# Designing a nanobody against a peptidyl-prolyl cis-trans isomerase

The target is a eukaryotic peptidyl-prolyl cis-trans isomerase: MFGPTATASHVLVKDRARAEALKAEIEADVAGGAPLRAKFARVAEQHSTCPSAKKGGELGAFKPGQMVKEFDAVVFSGEIGAVLGPVDTQFGSHLILVTDREEAKK

The starting nanobody, numbered sequentially along its chain: QVQLQESGGGLVQAGGSLRLSCAASGRTFSIYIMGWFRQAPGKEREFVTAISRSGGTTNYADSVKGRFTISRDNAKNTAYLQMNSLKPEDTAVYYCAGIESKNTDDFVGRPYWGQGTQVTVSS

The two are predicted to dock like this:
């Protein structure tokens, strides 16, 4: 039996206050009509400290257990198409956008 | 697991340069994303720079961009931080970090930390 998979992007910044400010910026622009995925990707390109910043924060597809526990929990339970987080890890604070999630194949 | 040991820290005058090394043992170095973090007195540890497993992608904190260069030599199991144009605000303990990653070069996996090396920049 194959387990579930998720496809997500993220933004990693130095602390929670920075992440909260970026989340508010994204949500305000989306409320004003900006496309969520494009705005999230731009924020990742401009602010994320991870290598994926250069590709809009894209992490690709992964299974439960491949990421740190706090990140994993949010990705596999969170609302698809919403800005999730901030999620704190040892490297800072993450915003997460889940773009797809497939349940386990039966 | 991987063991990491930093070296190359010390006292340097402002405007000077230092090269830090991070030697890895215990596990294959090439499976790790490598990063450098620092902690100044009275501050929280902060991100400085990271380099992907192959060395093809780098990222730098704004405060060090243009002055610091991360590199790695997978054949020697070593990552490096070349620090140029040092400022007193760069004074900190510098930590090497290794992150095992399977599907991505991002900082989303469990970190393995080195012991740290002191860098002191005098005016």
């Amino acid at each position: 039996m194959f387990g579930p998979t998720a496809t997500a992007s993220h933004v990693l910044v130095k602390d929670r206050a920075r992440a909260e400010a970026l989340k508010a910026e994204i949500e305000a622009d989306v409320a004003g009509g900006a496309p969520l995925r494009a705005k999230f990707a731009r924020v990742a390109e401009q602010h994320s400290t991870c290598p994926s910043a250069k590709k809009g924060g894209e992490l690709g597809a992964f299974k439960p257990g491949q990421m740190v526990k706090e990140f994993d929990a949010v990705v596999f339970s969170g609302e698809i198409g919403a800005v999730l987080g901030p999620v704190d890890t040892q490297f800072g604070s993450h915003l997460i956008l889940v773009t797809d999630r497939e349940e386990a194949k039966k | 697991q991987v063991q990491l040991q930093e070296s190359g820290g010390g006292l340097v005058q402002a405007g000077g340069s230092l090269r830090l090394s991070c030697a890895a043992s215990g596990r294959t170095f090439s499976i790790y994303i490598m990063g450098w973090f620092r902690q100044a007195p009275g501050k929280e540890r902060e991100f400085v720079t990271a380099i992907s497993r192959s060395g093809g992608t780098t990222n730098y904190a704004d405060s060090v961009k243009g002055r610091f260069t991360i590199s790695r030599d997978n054949a020697k199991n070593t990552a490096y931080l070349q620090m140029n144009s040092l400022k007193p605000e760069d004074t900190a303990v510098y930590y090497c970090a290794g992150i095992e990653s399977k599907n991505t070069d991002d900082f989303v996996g469990r970190p393995y930390w080195g012991q740290g090396t002191q860098v002191t920049v005098s005016s």

All structures and binding outcomes here are computational predictions, and none has been measured.

## N59I/D106F

The binder's Asn59 hydrogen-bonds to the backbone of target Thr49, and its Asp106 to target His10 and Ser52. Is predicted binding tighter, looser or the same with N59I/D106F?

Much looser, with no reliable pose. Neither hydrophobic side chain can form those bonds, which may explain the loss. The starting sequence remains the working design.

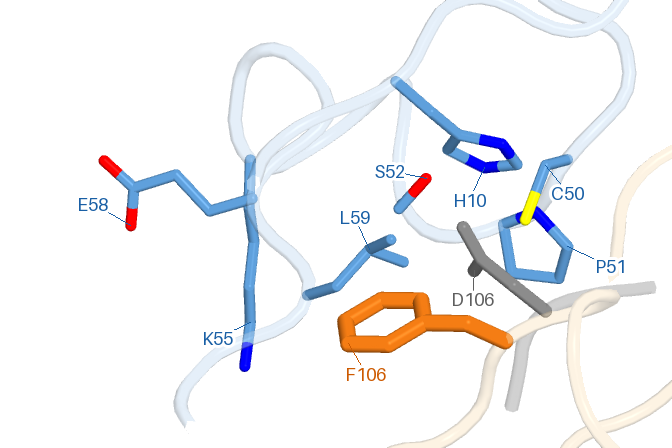
D106F, with the old side chain gray, the new one orange, and target residues including His10 and Ser52 blue. In every panel, a dashed line is a polar contact in that particular model; only those that persist from model to model count as bonds in the text.

## Y32N/I99V/T104N

The binder's Tyr32 makes no steady contact, Ile99 rests against target Phe91, and Thr104 against target Leu59. With Y32N/I99V/T104N, would the binder be expected to hold on more firmly?

Yes, far more firmly, and all three replacements enter the working design. Their contacts are unchanged, but Ile33, Val108 and Trp113 now reach target Pro51, Leu59 and Gln90 respectively, while Asp105 eases off target Pro51. The loops may settle more snugly, though no single replacement can be credited.

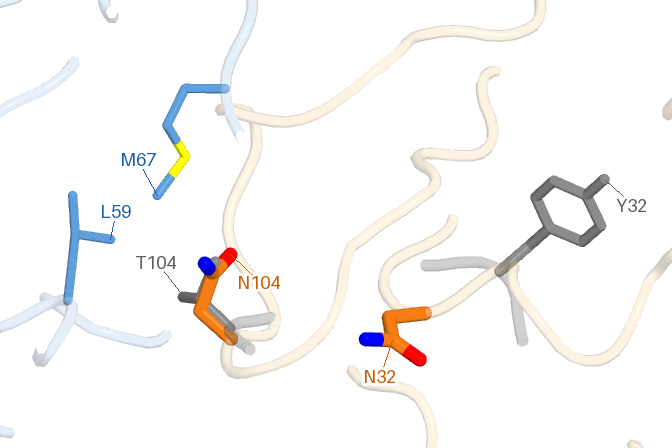
T104N and Y32N, shown with target Leu59 and Met67.

## F107Y/V108A/P111H

In the binder's CDR3 loop, Phe107 nestles among target Leu12, Cys50 and Phe91, and Val108 among target His10, Leu59, Met67 and Phe71. Pro111 meets target Phe91. What's the likely effect of F107Y/V108A/P111H?

A large predicted loss in binding, with no dependable pose. This mostly hydrophobic surface may tolerate an added hydroxyl, a shortened side chain or a polar ring poorly.

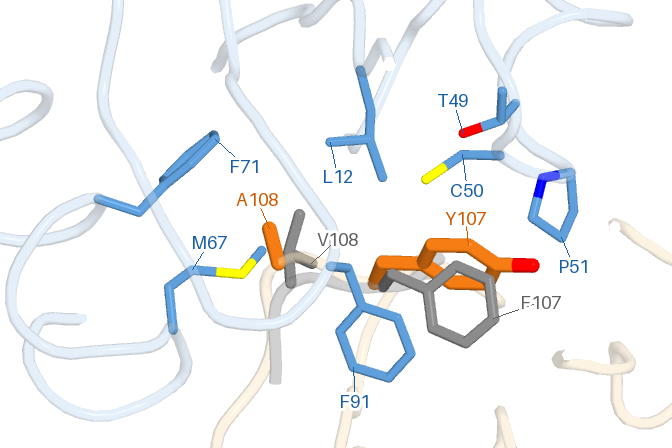
V108A and F107Y beside target Leu12, Met67, Phe71 and Phe91.

## I33L/R110F

The binder's Ile33 lies against target Pro51, while Arg110 only grazes target Val68. Is the I33L/R110F variant predicted to bind more tightly than the working design?

No, far less tightly, and its placement is uncertain. The modest contacts of the old residues do not explain so large a drop.

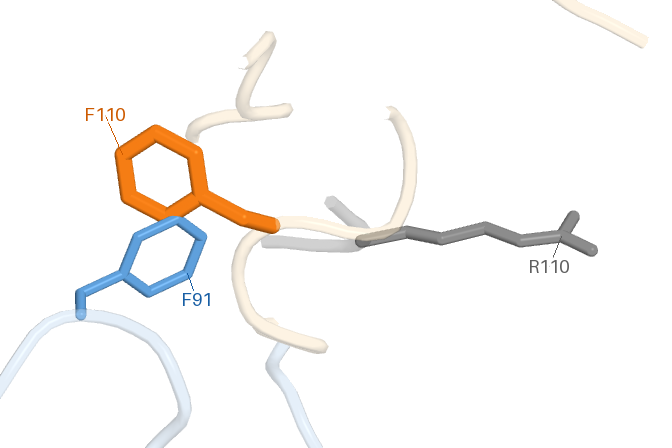
R110F near target Phe91, with the variant laid onto the earlier design's pose.

## T57E/N104S/R110N

The binder's Thr57, in CDR2, touches target Pro51 and Lys54. Asn104 leans on target Leu59, and Arg110 brushes target Val68. Would you expect T57E/N104S/R110N to destabilise the complex?

Yes, it is predicted to be less stable. Glu57 forms a salt bridge with target Lys54 but gives up the proline contact, and Ser104 and Asn110 only skim the target. The charge pair apparently fails to repay the lost packing.

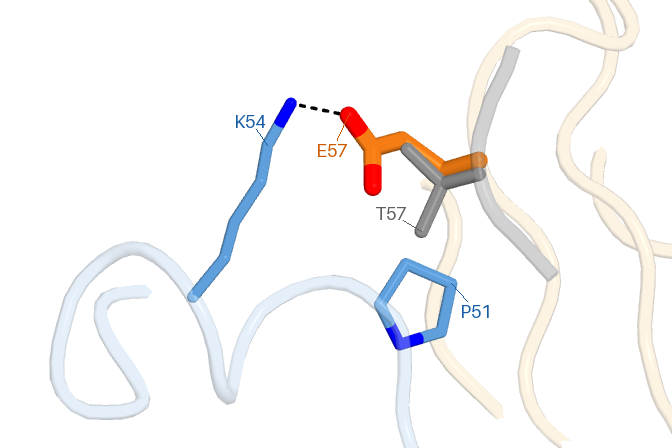
T57E with target Pro51 and Lys54.

## I33E/T57N/R110Y

The binder's Ile33 and Thr57 share target Pro51, Thr57 also meets target Lys54, and Arg110 lies near target Val68. Does the modelled binder bind better with I33E/T57N/R110Y?

No, much worse, and no convincing pose emerges. A charged glutamate is plausibly a poor partner for the nonpolar proline ring, although the other replacements may contribute.

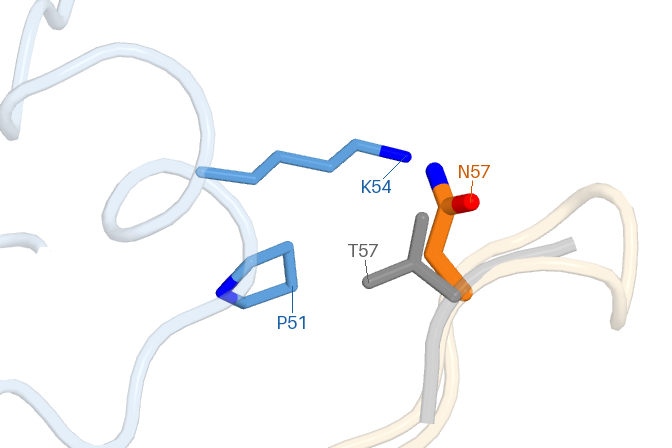
T57N near target Pro51 and Lys54, with the variant laid onto the earlier design's pose.

## F107P/P111I

The binder's Phe107 and Pro111 both contact target Phe91, with Phe107 also reaching target Leu12 and Cys50. Does F107P/P111I leave predicted binding tighter, looser or the same?

Much looser. Both positions keep their partners and Ile111 adds target Gln90, but the pose shifts, separating binder Ile33, Phe47 and Thr57 from target Pro51, Thr49 and Lys54 respectively. Relocating a proline probably reshapes CDR3.

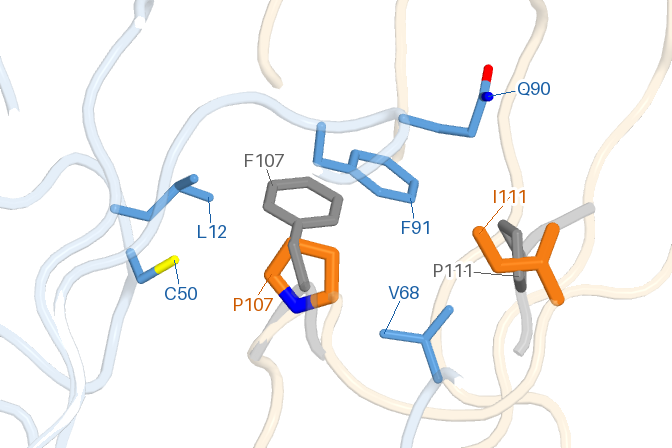
F107P and P111I with target Leu12, Cys50, Gln90 and Phe91.

## D105S/P111L

The binder's Asp105 scarcely reaches target Pro51, whereas Pro111 sits against target Phe91. Would D105S/P111L give a firmer predicted hold?

No, a far weaker one, without a trustworthy pose. Leucine is also nonpolar, so the loop may miss proline's rigidity or the aspartate's charge.

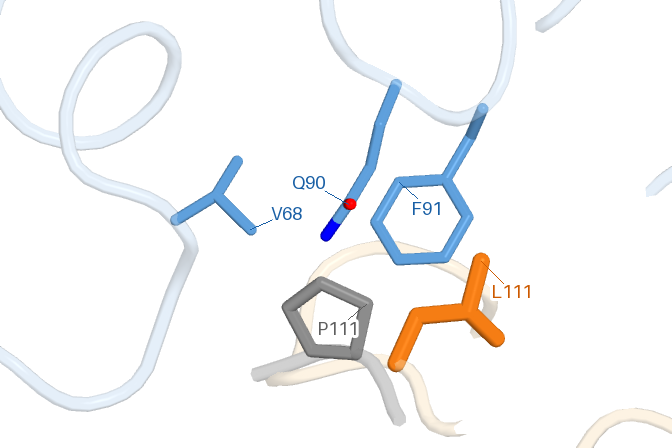
P111L beside target Val68, Gln90 and Phe91.

## N103D/D105S

The binder's Asn103 lightly touches target Leu59 and Ala61, as Asp105 does target Pro51. What is N103D/D105S likely to do?

It brings a large computed loss in binding. Both new residues remain peripheral, but neighbouring Asn104 loses its packing against target Leu59. These positions may help shape the loop, though the contacts explain little.

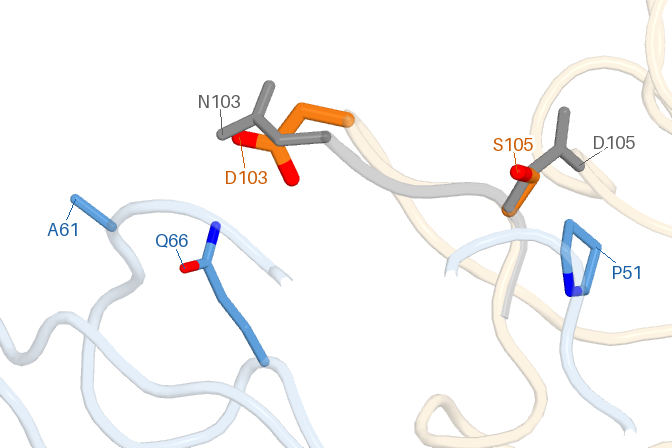
N103D and D105S with target Pro51, Ala61 and Gln66.

## D106G/R110K

The binder's Asp106 hydrogen-bonds to target His10 and Ser52, while Arg110 skims target Val68. Is D106G/R110K expected to bind more tightly than the working design?

No, much less tightly. Gly106 loses those bonds, Lys110 has no steady partner, and Val108 parts from target His10. New contacts elsewhere, including two binder residues meeting target Pro51, seem unable to replace the polar anchor.

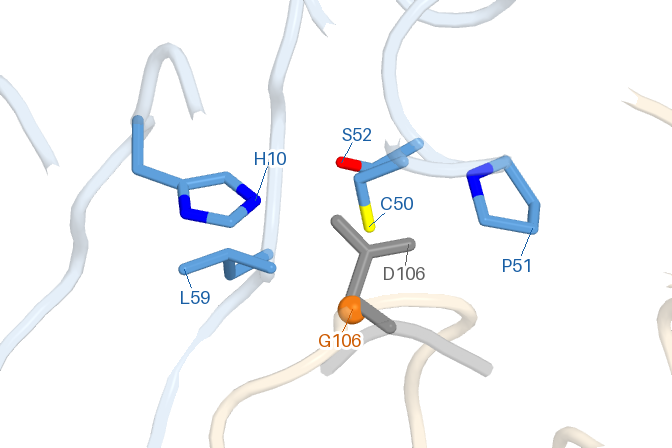
D106G among target His10, Cys50, Ser52 and Leu59.

## N59Y/N104I/D105V

The binder's Asn59 hydrogen-bonds to the target backbone at Thr49 and Cys50. Asn104 rests on target Leu59, and Asp105 grazes target Pro51. Should N59Y/N104I/D105V destabilise the complex?

Yes, severely, according to the prediction. Tyr59 moves onto target Pro51, Ile104 onto target Phe62 and Met67, and Val105 stays marginal. Binder Thr57 loses both its partners. The new hydrophobic contacts probably cannot offset the lost bonds and packing.

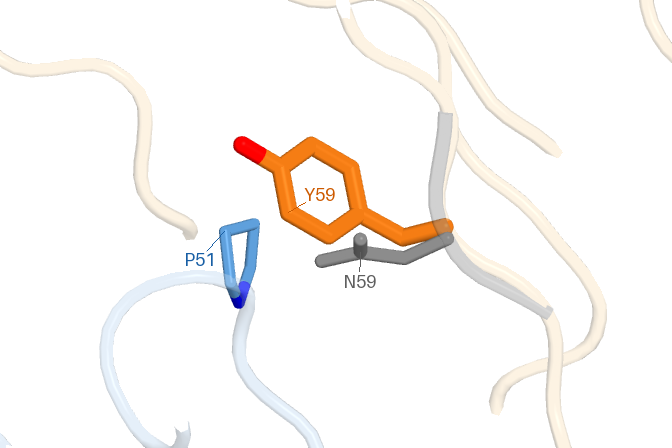
N59Y at target Pro51, with the old binder laid onto the new pose.

## V99P/D105G/D106E

The binder's Val99 contacts target Phe91, Asp105 brushes target Pro51, and Asp106 bonds to target His10 and Ser52. Is modelled binding better with V99P/D105G/D106E?

No, far worse, and the pose is unresolved. Glutamate keeps the charge but may be too long, while proline and glycine could disturb the backbone.

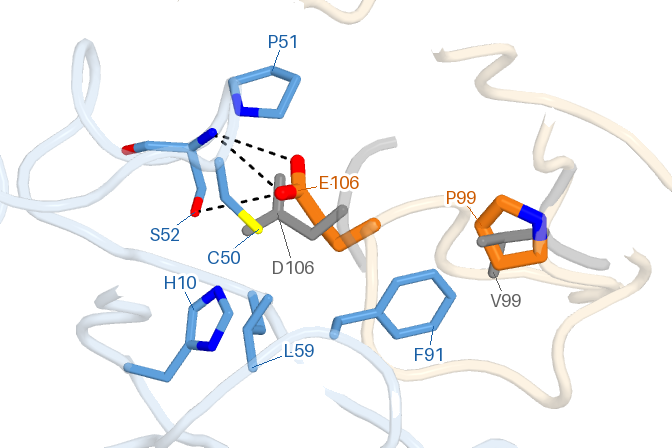
D106E and V99P with target His10, Ser52 and Phe91.

## D106A/V108S

The binder's Asp106 bonds to target His10 and Ser52, and Val108 fits against target His10, Leu59, Met67 and Phe71. What is the predicted verdict on D106A/V108S: tighter, looser or unchanged?

Much looser. Ala106 makes no hydrogen bonds. Ser108 preserves a backbone bond to target Val68 but packs against only target Met67 and Phe71. Both losses plausibly matter.

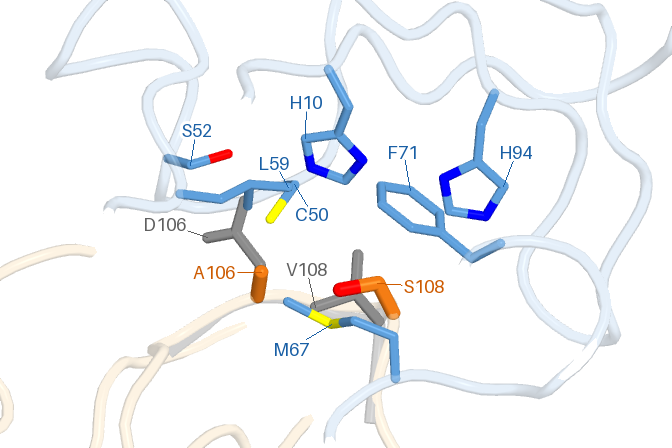
V108S and D106A with target His10, Ser52, Met67 and Phe71.

## I33L/N59T

The binder's Ile33, in CDR1, touches target Pro51, and Asn59 bonds to the backbone of target Thr49 and Cys50. Would the binder be expected to grip more firmly with I33L/N59T?

Yes, more firmly, and both replacements join the working design. Leu33 keeps the proline contact, and Thr59 keeps the bond to target Thr49 but not Cys50. A subtly better fit is possible, though the contacts do not explain the gain. The result hints that R110F was the trouble in the I33L/R110F step.

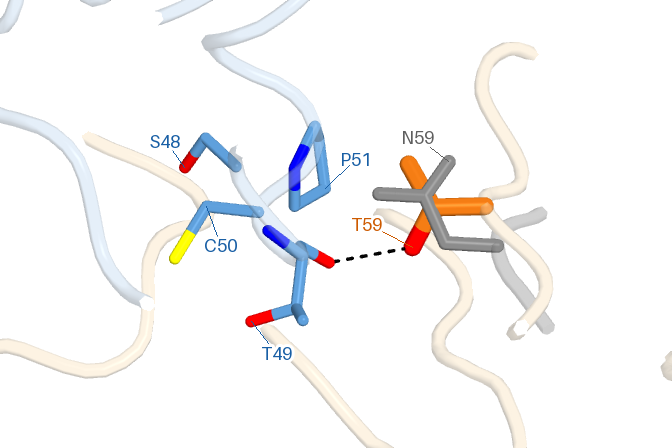
N59T beside target Ser48, Thr49, Cys50 and Pro51.

## N103L/F107L

The binder's Asn103 skims target Leu59 and Ala61, while Phe107 lies among target Leu12, Cys50 and Phe91. What effect is N103L/F107L likely to have?

A large predicted loss in binding. Leu107 keeps the same partners but may fill the space less well. Leu103 reaches target Phe62 and Gln66, perhaps tugging the loop, since Asn104 comes off target Leu59.

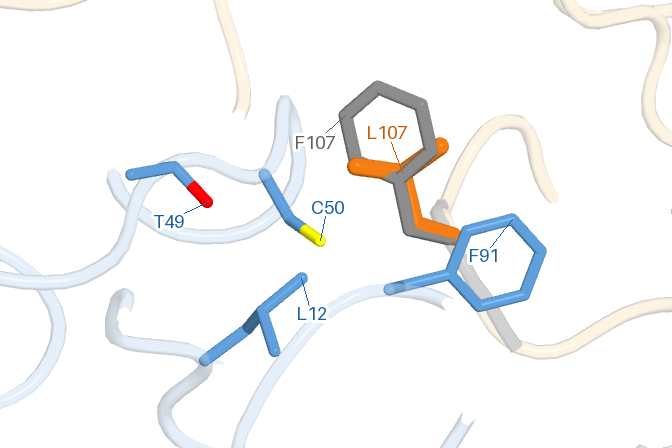
F107L with target Leu12, Thr49, Cys50 and Phe91.

## L33T/V99I

The binder's Leu33 rests on target Pro51, and Val99 on target Phe91. Is L33T/V99I computed to bind more tightly than the working design?

No, less tightly. Ile99 keeps its partner, but Thr33 has no steady contact and Thr59 stops packing against target Thr49. Threonine may be too short and polar at position 33.

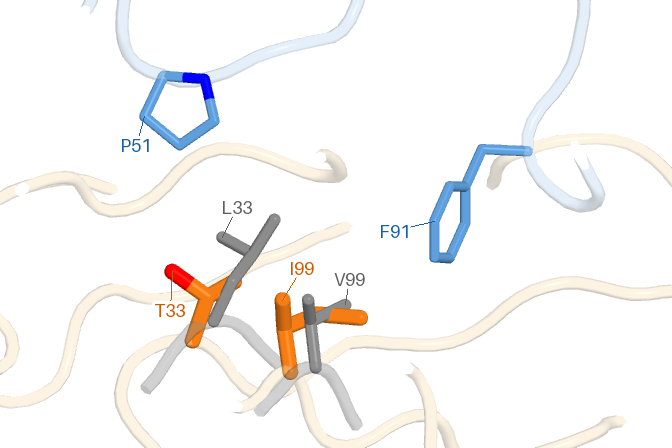
V99I and L33T with target Pro51 and Phe91.

## N103F/D106W/P111Y

The binder's Asn103 grazes target Leu59 and Ala61, Asp106 bonds to target His10 and Ser52, and Pro111 meets target Phe91. Would you expect N103F/D106W/P111Y to destabilise the complex?

Yes, predicted stability falls sharply, leaving no credible pose. Three bulky aromatic side chains probably crowd the interface, and the aspartate anchor is gone.

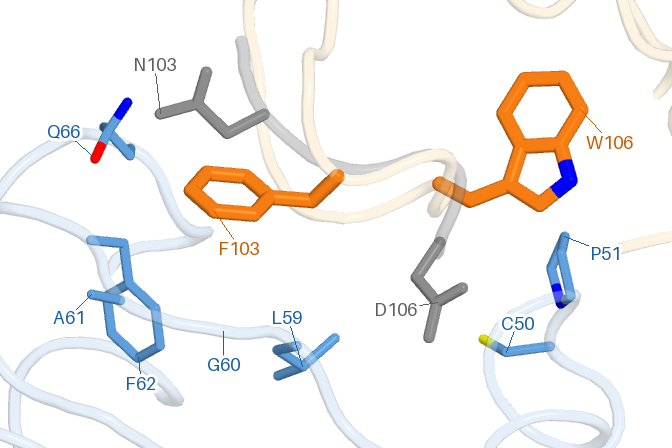
D106W and N103F near target Cys50, Pro51, Leu59 and Phe62.

## What this target wants from a binder

The best design carries Y32N/I33L/N59T/I99V/T104N and is predicted to bind far better than the start, with a confidently modelled interface: QVQLQESGGGLVQAGGSLRLSCAASGRTFSINLMGWFRQAPGKEREFVTAISRSGGTTTYADSVKGRFTISRDNAKNTAYLQMNSLKPEDTAVYYCAGVESKNNDDFVGRPYWGQGTQVTVSS

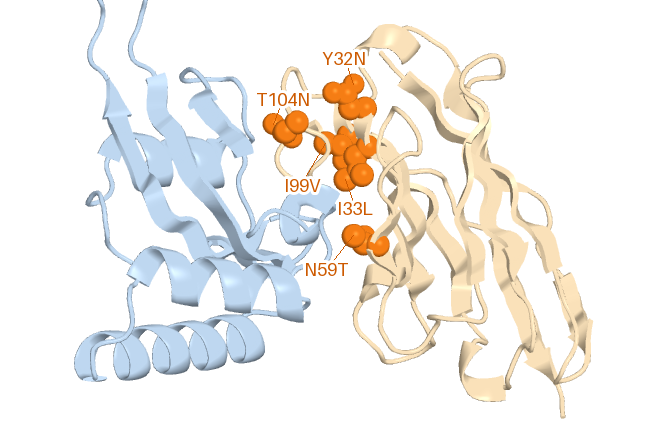
The final complex, with the target pale blue, the binder pale orange and the changed side chains as orange spheres.

The predictions favor a CDR3 that combines a polar anchor with hydrophobic packing. Binder Asp106 offers a short carboxylate to target His10 and Ser52. Aromatic Phe107 covers target Leu12, Cys50 and Phe91, while branched Val108 fits against target Leu59, Met67 and Phe71 and bonds through its backbone to target Val68. The binder's nonpolar Phe37, Val99, Pro111 and Trp113 gather around target Phe91.

Around this core, they favor an aliphatic residue at binder position 33 against target Pro51, threonine at 57 beside target Pro51 and Lys54, a small hydrogen-bonding residue at 59 for the backbone of target Thr49, and asparagine at 104 against target Leu59.

They disfavor variants that replace binder positions 106 to 108 or Pro111, make position 33 polar, or put a large hydrophobic residue at 59. Even variants altering the lightly engaged Asn103, Asp105 or Arg110 fare poorly. Because every step combines replacements, these preferences for individual positions remain inferences.